The target was Galf_2081, a UPF0250 protein from Betaproteobacteria. The site considered here spanned β-strands, an adjoining helix and nearby loops, and the binder was a nanobody (VHH), numbered sequentially along its chain.

Target sequence: MNTTPQMPVIPESESLVEYPSDFPLKIFGLQHPELAQCVLEVVTRHAPDFEAASMEMRASKTAKYISLTCTIRATSRKQLDAVYQDLVDHPLVKMVL

Starting nanobody: QLQLVESGGGLVQAGGSMRLSCAASGTGNIGYWGWHRQAPGKQRELVARIDLMRATYDDSVKGRFTISRDNTKNTVYLQMNSLKVEDTAVYYCAALSISLEGGWDIYDYWGQGTQVTVSS

Here is the predicted structure of the unmutated complex.
């Protein structure tokens, strides 16, 4: 598939991400009333300066899934790996990109 | 679009081991692989899943089954050890992919299934 999405590729062995930078985390999960709160709690734990009002939400075409975009101030590869791991460990989260 | 092809199933004695493979052909980025099984008269159930960072297992197979992936071959594996008669089922490979054409969505792909029969 020849994809053209502007989705960030998180993390890869040859990432060119500079730190600090604004890094858009894209979280895909089931449409569930608690998903956004759970994601916010994880993100804020790793990026305490993240503002909840800046989180973007978008339903999938069939409305079965929801995507949340959390743009965080990323300060290190270790921070990104940690937030990513905690997000993918959550039962409501299907994928994190 | 993706096509998933399972292999590795068959007949095995209880206590034995077996390794299932599932290869994806076609285009797409797979963020999630899963193995499911369906025994006669039962609903299909998730056995193991692996995403980019972690594997998780149904309690009935913890410590006996291991899921792994090889991204260079677009392949997922299920190593099954200490097999029991109750592990007898058709095993299905599943993958989740995201498409961004025409509005985003997540798409499920399923293999044809491979029979695993564990005899006493």
């Amino acid at each position: 598939m020849n994809t053209t999405p502007q989705m960030p590729v998180i993390p890869e062995s040859e990432s060119l991400v500079e730190y600090p930078s604004d890094f858009p985390l894209k979280i895909f999960g089931l449409q569930h009333p608690e998903l956004a709160q759970c994601v916010l709690e994880v993100v804020t734990r790793h990026a305490p300066d993240f503002e909840a009002a800046s989180m973007e939400m978008r339903a999938s075409k069939t409305a079965k899934y929801i995507s949340l975009t959390c743009t965080i101030r990323a300060t290190s590869r270790k921070q990104l790996d940690a937030v990513y791991q905690d997000l993918v460990d959550h039962p409501l989260v299907k994928m994190v990109l | 679009q993706l096509q998933l092809v399972e292999s590795g199933g068959g007949l095995v004695q209880a206590g034995g081991s077996m390794r299932l493979s599932c290869a994806a052909s076609g285009t797409g980025n797979i963020g999630y692989w899963g193995w499911h099984r369906q025994a006669p008269g039962k609903q299909r159930e998730l056995v193991a899943r692996i995403d980019l960072m972690r594997a998780t297992y149904d309690d009935s197979v913890k410590g006996r089954f291991t899921i792994s992936r090889d991204n260079t071959k677009n392949t997922v594996y299920l190593q099954m050890n200490s097999l029991k008669v109750e592990d007898t089922a058709v095993y299905y490979c599943a993958a989740l992919s995201i498409s961004l054409e025409g509005g985003w969505d997540i798409y499920d792909y399923w293999g044809q299934g491979t029979q695993v029969t564990v005899s006493s």

All structures and binding outcomes below were computed rather than measured. Each variant was made from the incumbent, the best design so far, and compared with it.

## Variant 1: p.Trp104Leu

With p.Trp104Leu in CDR3, binding was expected to decrease relative to the starting design. Neither design could be placed reliably on the target, so no contact explained the loss, although the large indole ring may have offered something that leucine could not.

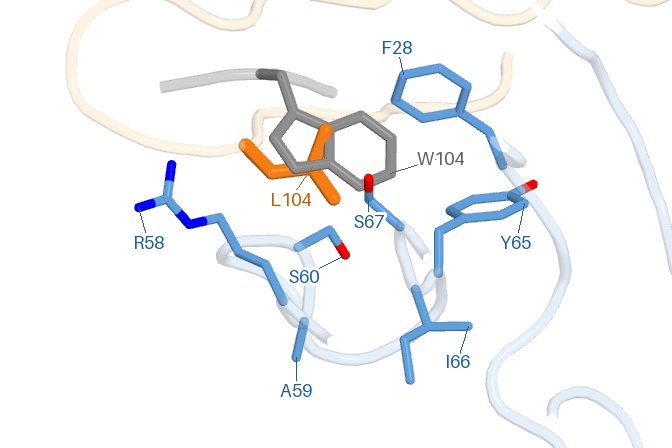
The p.Trp104Leu swap, with the old side chain in gray, the new one in orange and target residues, including Phe28, Ala59 and Tyr65, in blue. Dashes in these pictures mark polar contacts in a single prediction; the text counts only contacts that most of the models share.

## Variant 2: p.Asp108Asn

The CDR3 swap p.Asp108Asn was predicted to be a neutral change. It removed a negative charge while preserving size, and the binding geometry remained uncertain. The starting design stayed the incumbent.

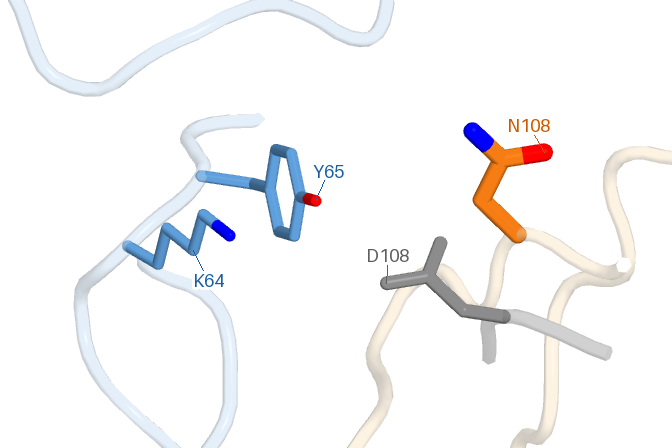
The p.Asp108Asn swap beside target Lys64 and Tyr65.

## Variant 3: p.Leu52Ile

The p.Leu52Ile swap in CDR2 left predicted affinity about level and was not kept. It moved the branch point of a hydrophobic side chain, but neither model was dependable enough to assign contacts.

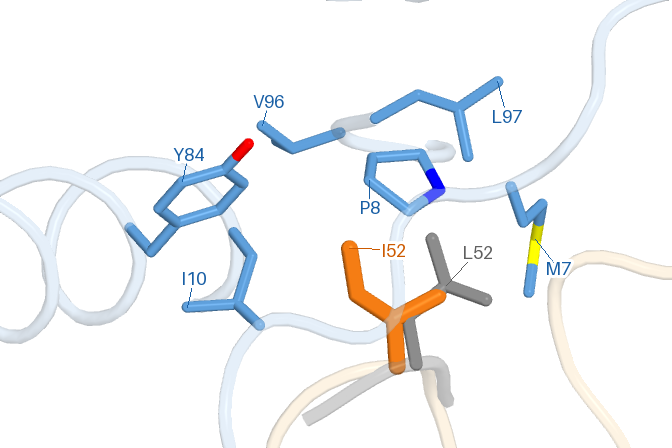
The p.Leu52Ile swap near target Tyr84, Val96 and Leu97, with the old binder laid onto the new pose.

## Variant 4: p.Ile106Leu

With p.Ile106Leu in CDR3, the nanobody was predicted to bind more tightly. A credible pose emerged, in which binder Leu106 rested against target Tyr65 and Lys94. Leucine branches farther from the backbone than isoleucine, which may have fitted it better to the aromatic ring and the lysine's aliphatic stem. This variant became the incumbent.

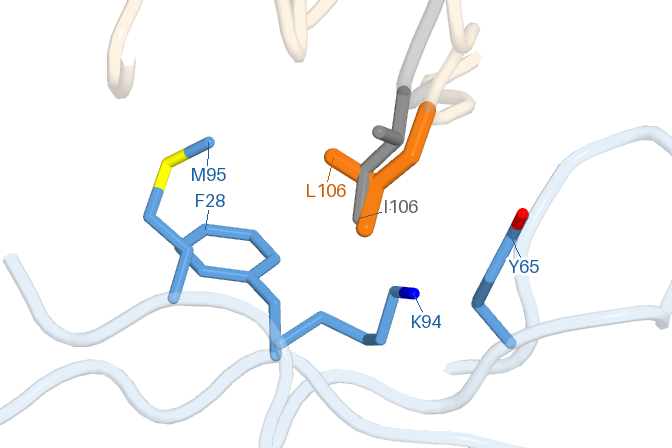
The p.Ile106Leu swap among target Phe28, Tyr65, Lys94 and Met95.

## Variant 5: p.Leu100Phe

Once p.Leu100Phe was introduced in CDR3, binding was expected to increase. Neither side chain held a consistent contact with the target, but the pose moved and binder Met53 met target Ile10. The benefit may therefore have been indirect, perhaps arising through loop shape. The swap was carried forward.

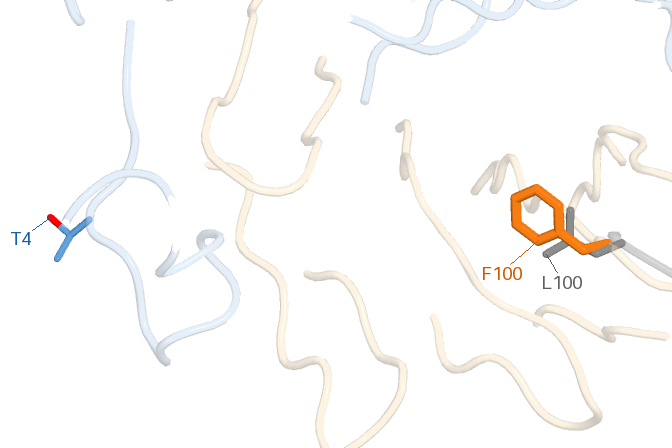
The p.Leu100Phe swap with target Thr4.

## Variant 6: p.Asp108Val

The CDR3 swap p.Asp108Val gave a worse predicted binder and was dropped. Binder Asp108 had grazed target Tyr65 and Lys94, whereas valine made no lasting contact in the altered pose. Because asparagine had been tolerated in the starting design, lost polarity or added β-branching seemed a likelier cause than lost charge alone.

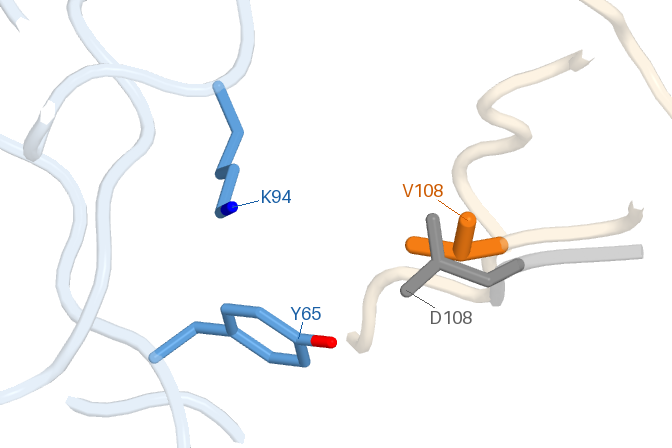
The p.Asp108Val swap beside target Tyr65 and Lys94.

## Variant 7: p.Arg49Leu

The p.Arg49Leu swap in CDR2 brought a loss in predicted affinity. Binder Arg49 had lightly contacted target Val88 and Asp89, and leucine reached neither. As the nanobody moved, its Met53 left target Ile10 for Met7 and Pro8. The long, positive arginine may have complemented the acidic Asp89, and it was retained.

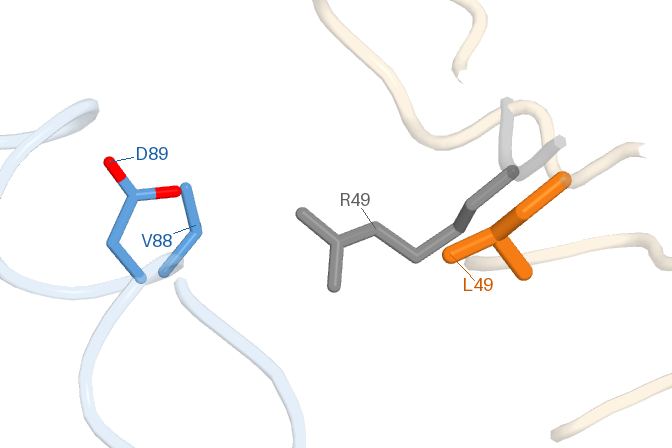
The p.Arg49Leu swap near target Val88 and Asp89.

## Variant 8: p.Leu106Ile

With the CDR3 reversion p.Leu106Ile, the nanobody was predicted to bind more loosely. Isoleucine lay against target Phe28 and Tyr65 instead of Tyr65 and Lys94, and the changed pose separated binder Met53 from target Ile10. The preference for leucine thus held with binder Phe100 present, and the incumbent stood.

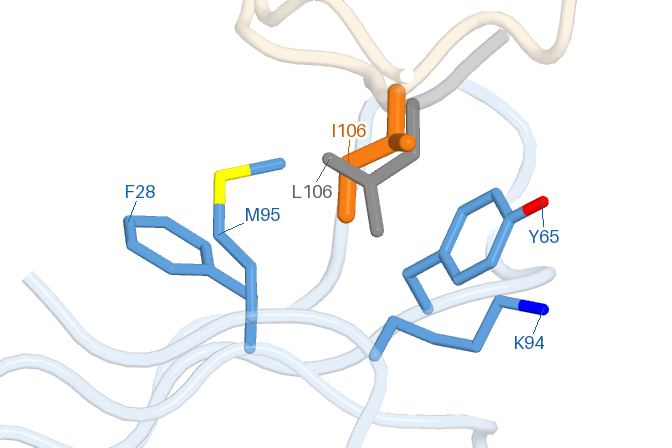
The p.Leu106Ile swap among target Phe28, Tyr65, Lys94 and Met95.

## Variant 9: p.Tyr107Lys

After p.Tyr107Lys in CDR3, binding was expected to stay about level with the incumbent. A marginal contact with target Lys61 disappeared and the pose adjusted. Binder Leu106 gained target Phe28, while binder Met53 lost target Ile10, and binder Asp105 lost its packing and its hydrogen bond to the backbone at target Thr62. These changes may have offset one another, and the swap was not adopted.

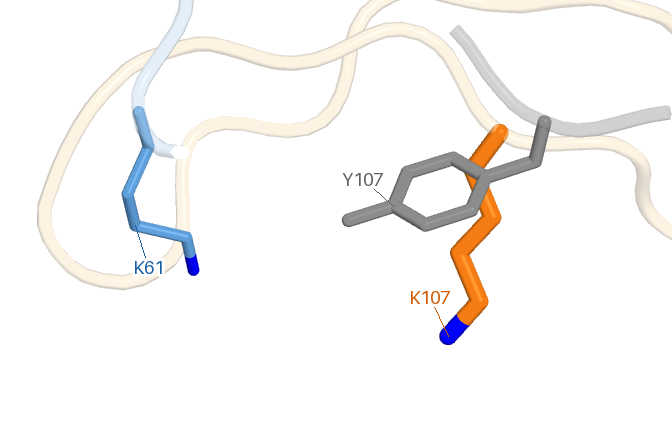
The p.Tyr107Lys swap beside target Lys61.

## Variant 10: p.Arg49Val

The CDR2 swap p.Arg49Val was modelled as a worse binder and was set aside. The light contacts with target Val88 and Asp89 again vanished, and binder Met53 picked up target Val9 as the pose moved. Both aliphatic replacements had now fared worse, suggesting that arginine's reach or charge mattered.

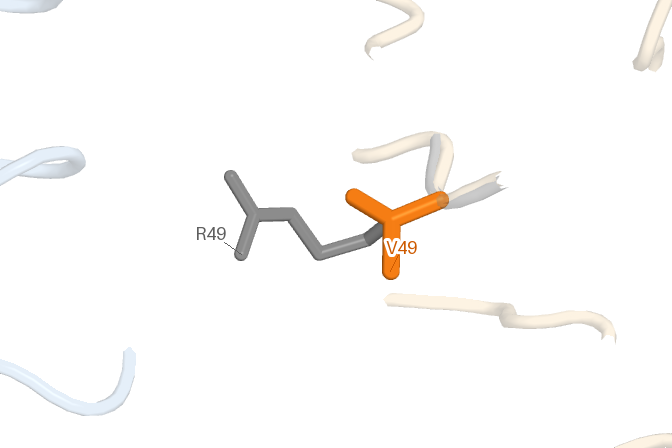
The p.Arg49Val swap, with the old binder laid onto the new pose and no target residue close enough to draw.

## Variant 11: p.Leu106Val

The p.Leu106Val swap in CDR3 lowered predicted affinity and was rejected. Leucine had sat against target Tyr65 and Lys94, but with valine no trustworthy pose remained. The shorter, β-branched side chain plausibly could not span those two residues.

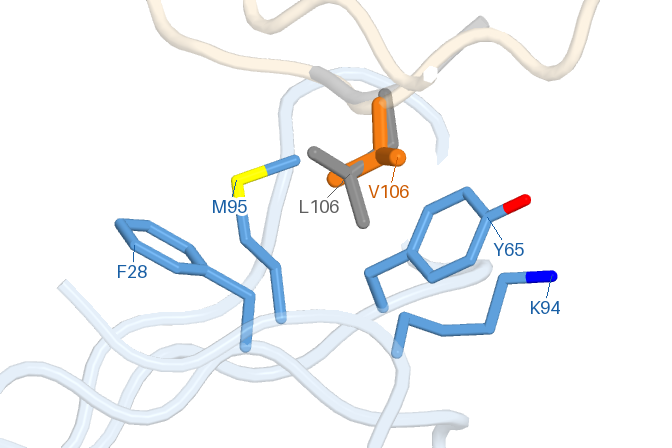
The p.Leu106Val swap with target Phe28, Tyr65, Lys94 and Met95.

## Variant 12: p.Ala55Leu

With p.Ala55Leu in CDR2, the nanobody was expected to bind more loosely. Alanine had made no persistent contact, and leucine only brushed target Gln6, while the pose changed and binder Met53 lost target Ile10. The extra bulk may have disturbed the fit near the target's N-terminal loop. Alanine was kept.

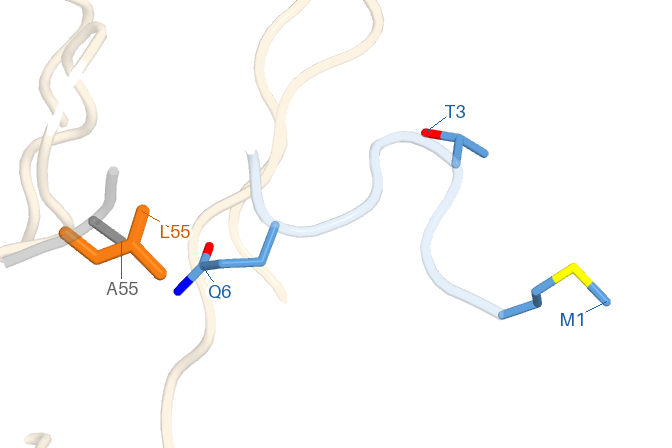
The p.Ala55Leu swap near target Met1, Thr3 and Gln6.

## Variant 13: p.Asp105Glu

Once p.Asp105Glu was made in CDR3, binding was expected to increase. Glutamate preserved aspartate's hydrogen bonds to target Ser60 and Thr62, and added one to the Lys61 backbone along with packing against Tyr65. In the adjusted pose, binder Phe100 reached target Phe28 and binder Met53 left target Ile10. The extra methylene probably let the same carboxylate sit better against this loop's hydroxyl and amide groups. This variant became the incumbent.

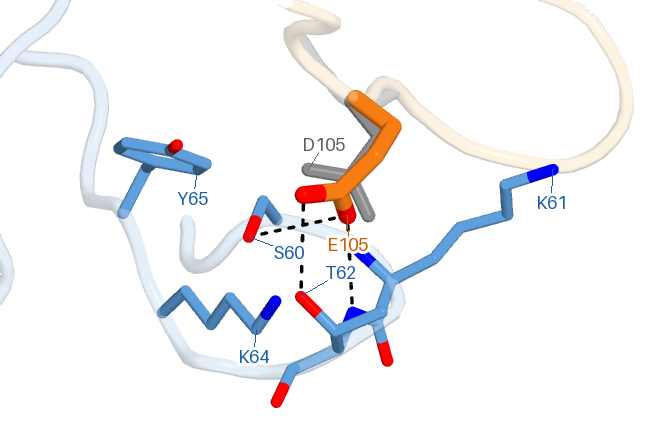
The p.Asp105Glu swap with target Ser60, Lys61, Thr62 and Tyr65.

## Variant 14: p.Leu106Trp

The CDR3 swap p.Leu106Trp gave a far worse predicted binder and was discarded. In the incumbent, leucine nestled among target Tyr65, Lys94 and Met95, whereas the tryptophan variant could not be positioned reliably. Together with the isoleucine and valine results, this suggested a space selective for both size and shape.

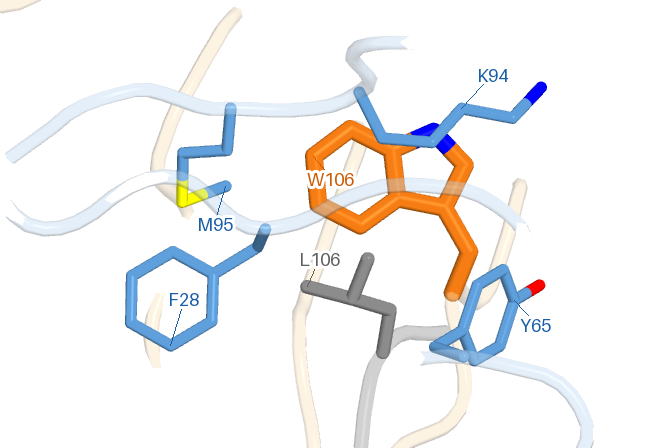
The p.Leu106Trp variant laid onto the earlier design's pose, with target Phe28, Tyr65, Lys94 and Met95.

## Variant 15: p.Ile98Trp

The p.Ile98Trp swap in CDR3 caused a large loss in predicted affinity. Isoleucine had contacted target Phe28 and Met95, while tryptophan lay against Met95 and Leu97. The pose moved, and binder Leu106 lost target Lys94 and Met95. The bulky ring may have pried neighboring side chains off the target's strands. The incumbent was unchanged.

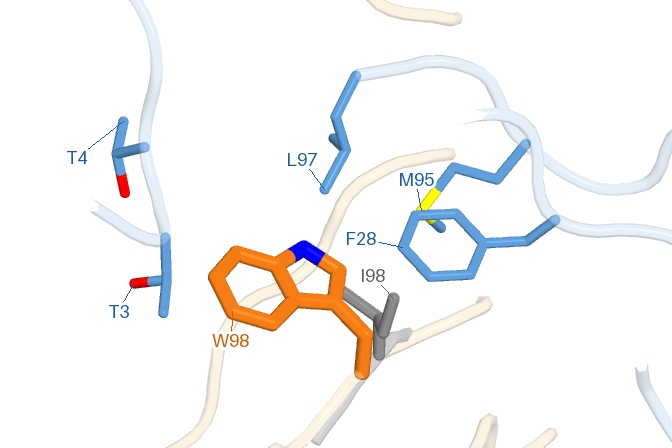
The p.Ile98Trp swap near target Phe28, Met95 and Leu97.

## Variant 16: p.Asn29Ile + p.Tyr32Ile + p.Ile98Val

With p.Asn29Ile + p.Tyr32Ile + p.Ile98Val, the nanobody was predicted to bind more tightly. In CDR1, binder Ile29 reached target Leu97, where asparagine had lacked a stable contact. Binder Ile32 kept tyrosine's packing against target Met95 but gave up its hydrogen bond to the Val96 backbone. In CDR3, binder Val98 retained target Phe28 and Met95.

As the pose resettled, binder Leu106 exchanged target Met95 for Phe28, which binder Phe100 no longer contacted. Better aliphatic coverage of the strands was a plausible explanation, but no single swap could be credited. All three were kept.

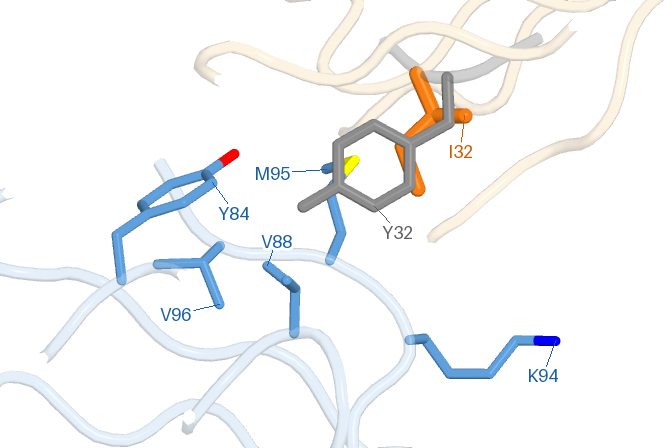
The p.Tyr32Ile swap with target Tyr84, Val88, Lys94, Met95 and Val96.

## Final design and target preferences

Variant 16 was the best overall, with a confidently modelled interface and far better predicted binding than the start. It carried p.Asn29Ile + p.Tyr32Ile + p.Ile98Val + p.Leu100Phe + p.Asp105Glu + p.Ile106Leu.

Final sequence: QLQLVESGGGLVQAGGSMRLSCAASGTGIIGIWGWHRQAPGKQRELVARIDLMRATYDDSVKGRFTISRDNTKNTVYLQMNSLKVEDTAVYYCAALSVSFEGGWELYDYWGQGTQVTVSS

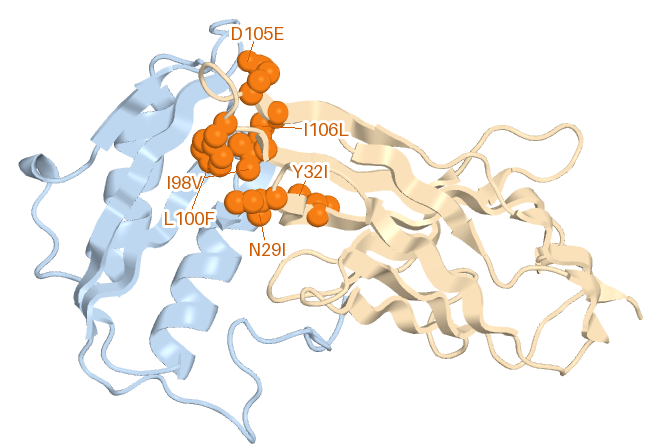
The whole final complex, with the target in pale blue, the binder in pale orange and side chains that differ from the start as orange spheres.

The predictions favored moderately sized aliphatic side chains over the target's strands. Binder Ile29, Ile32, Leu96, Val98 and Leu106 together covered target Phe28, Tyr65, Lys94, Met95 and Leu97, and leucine outperformed every alternative tried at position 106. Binder Trp104 spread its large ring across target Phe28, Ala59, Ser60 and Tyr65 to Ser67, and hydrogen-bonded to the backbone of Arg58 and Ala59. The target loop from Ser60 to Thr62 was best served by the longer acid, glutamate, at binder position 105.

On the helix, binder Asp51, Leu52 and Met53 gathered around target Tyr84, and binder Arg54 formed a salt bridge with target Asp89, although of these positions only 52 was varied. The predictions also favored binder Arg49, Phe100, a small residue at 55 and a polar one at 108, despite their limited direct contact. They argued against tryptophan at binder positions 98 and 106, β-branching at 106, and the aliphatic replacements tried at 49, 55, 104 and 108.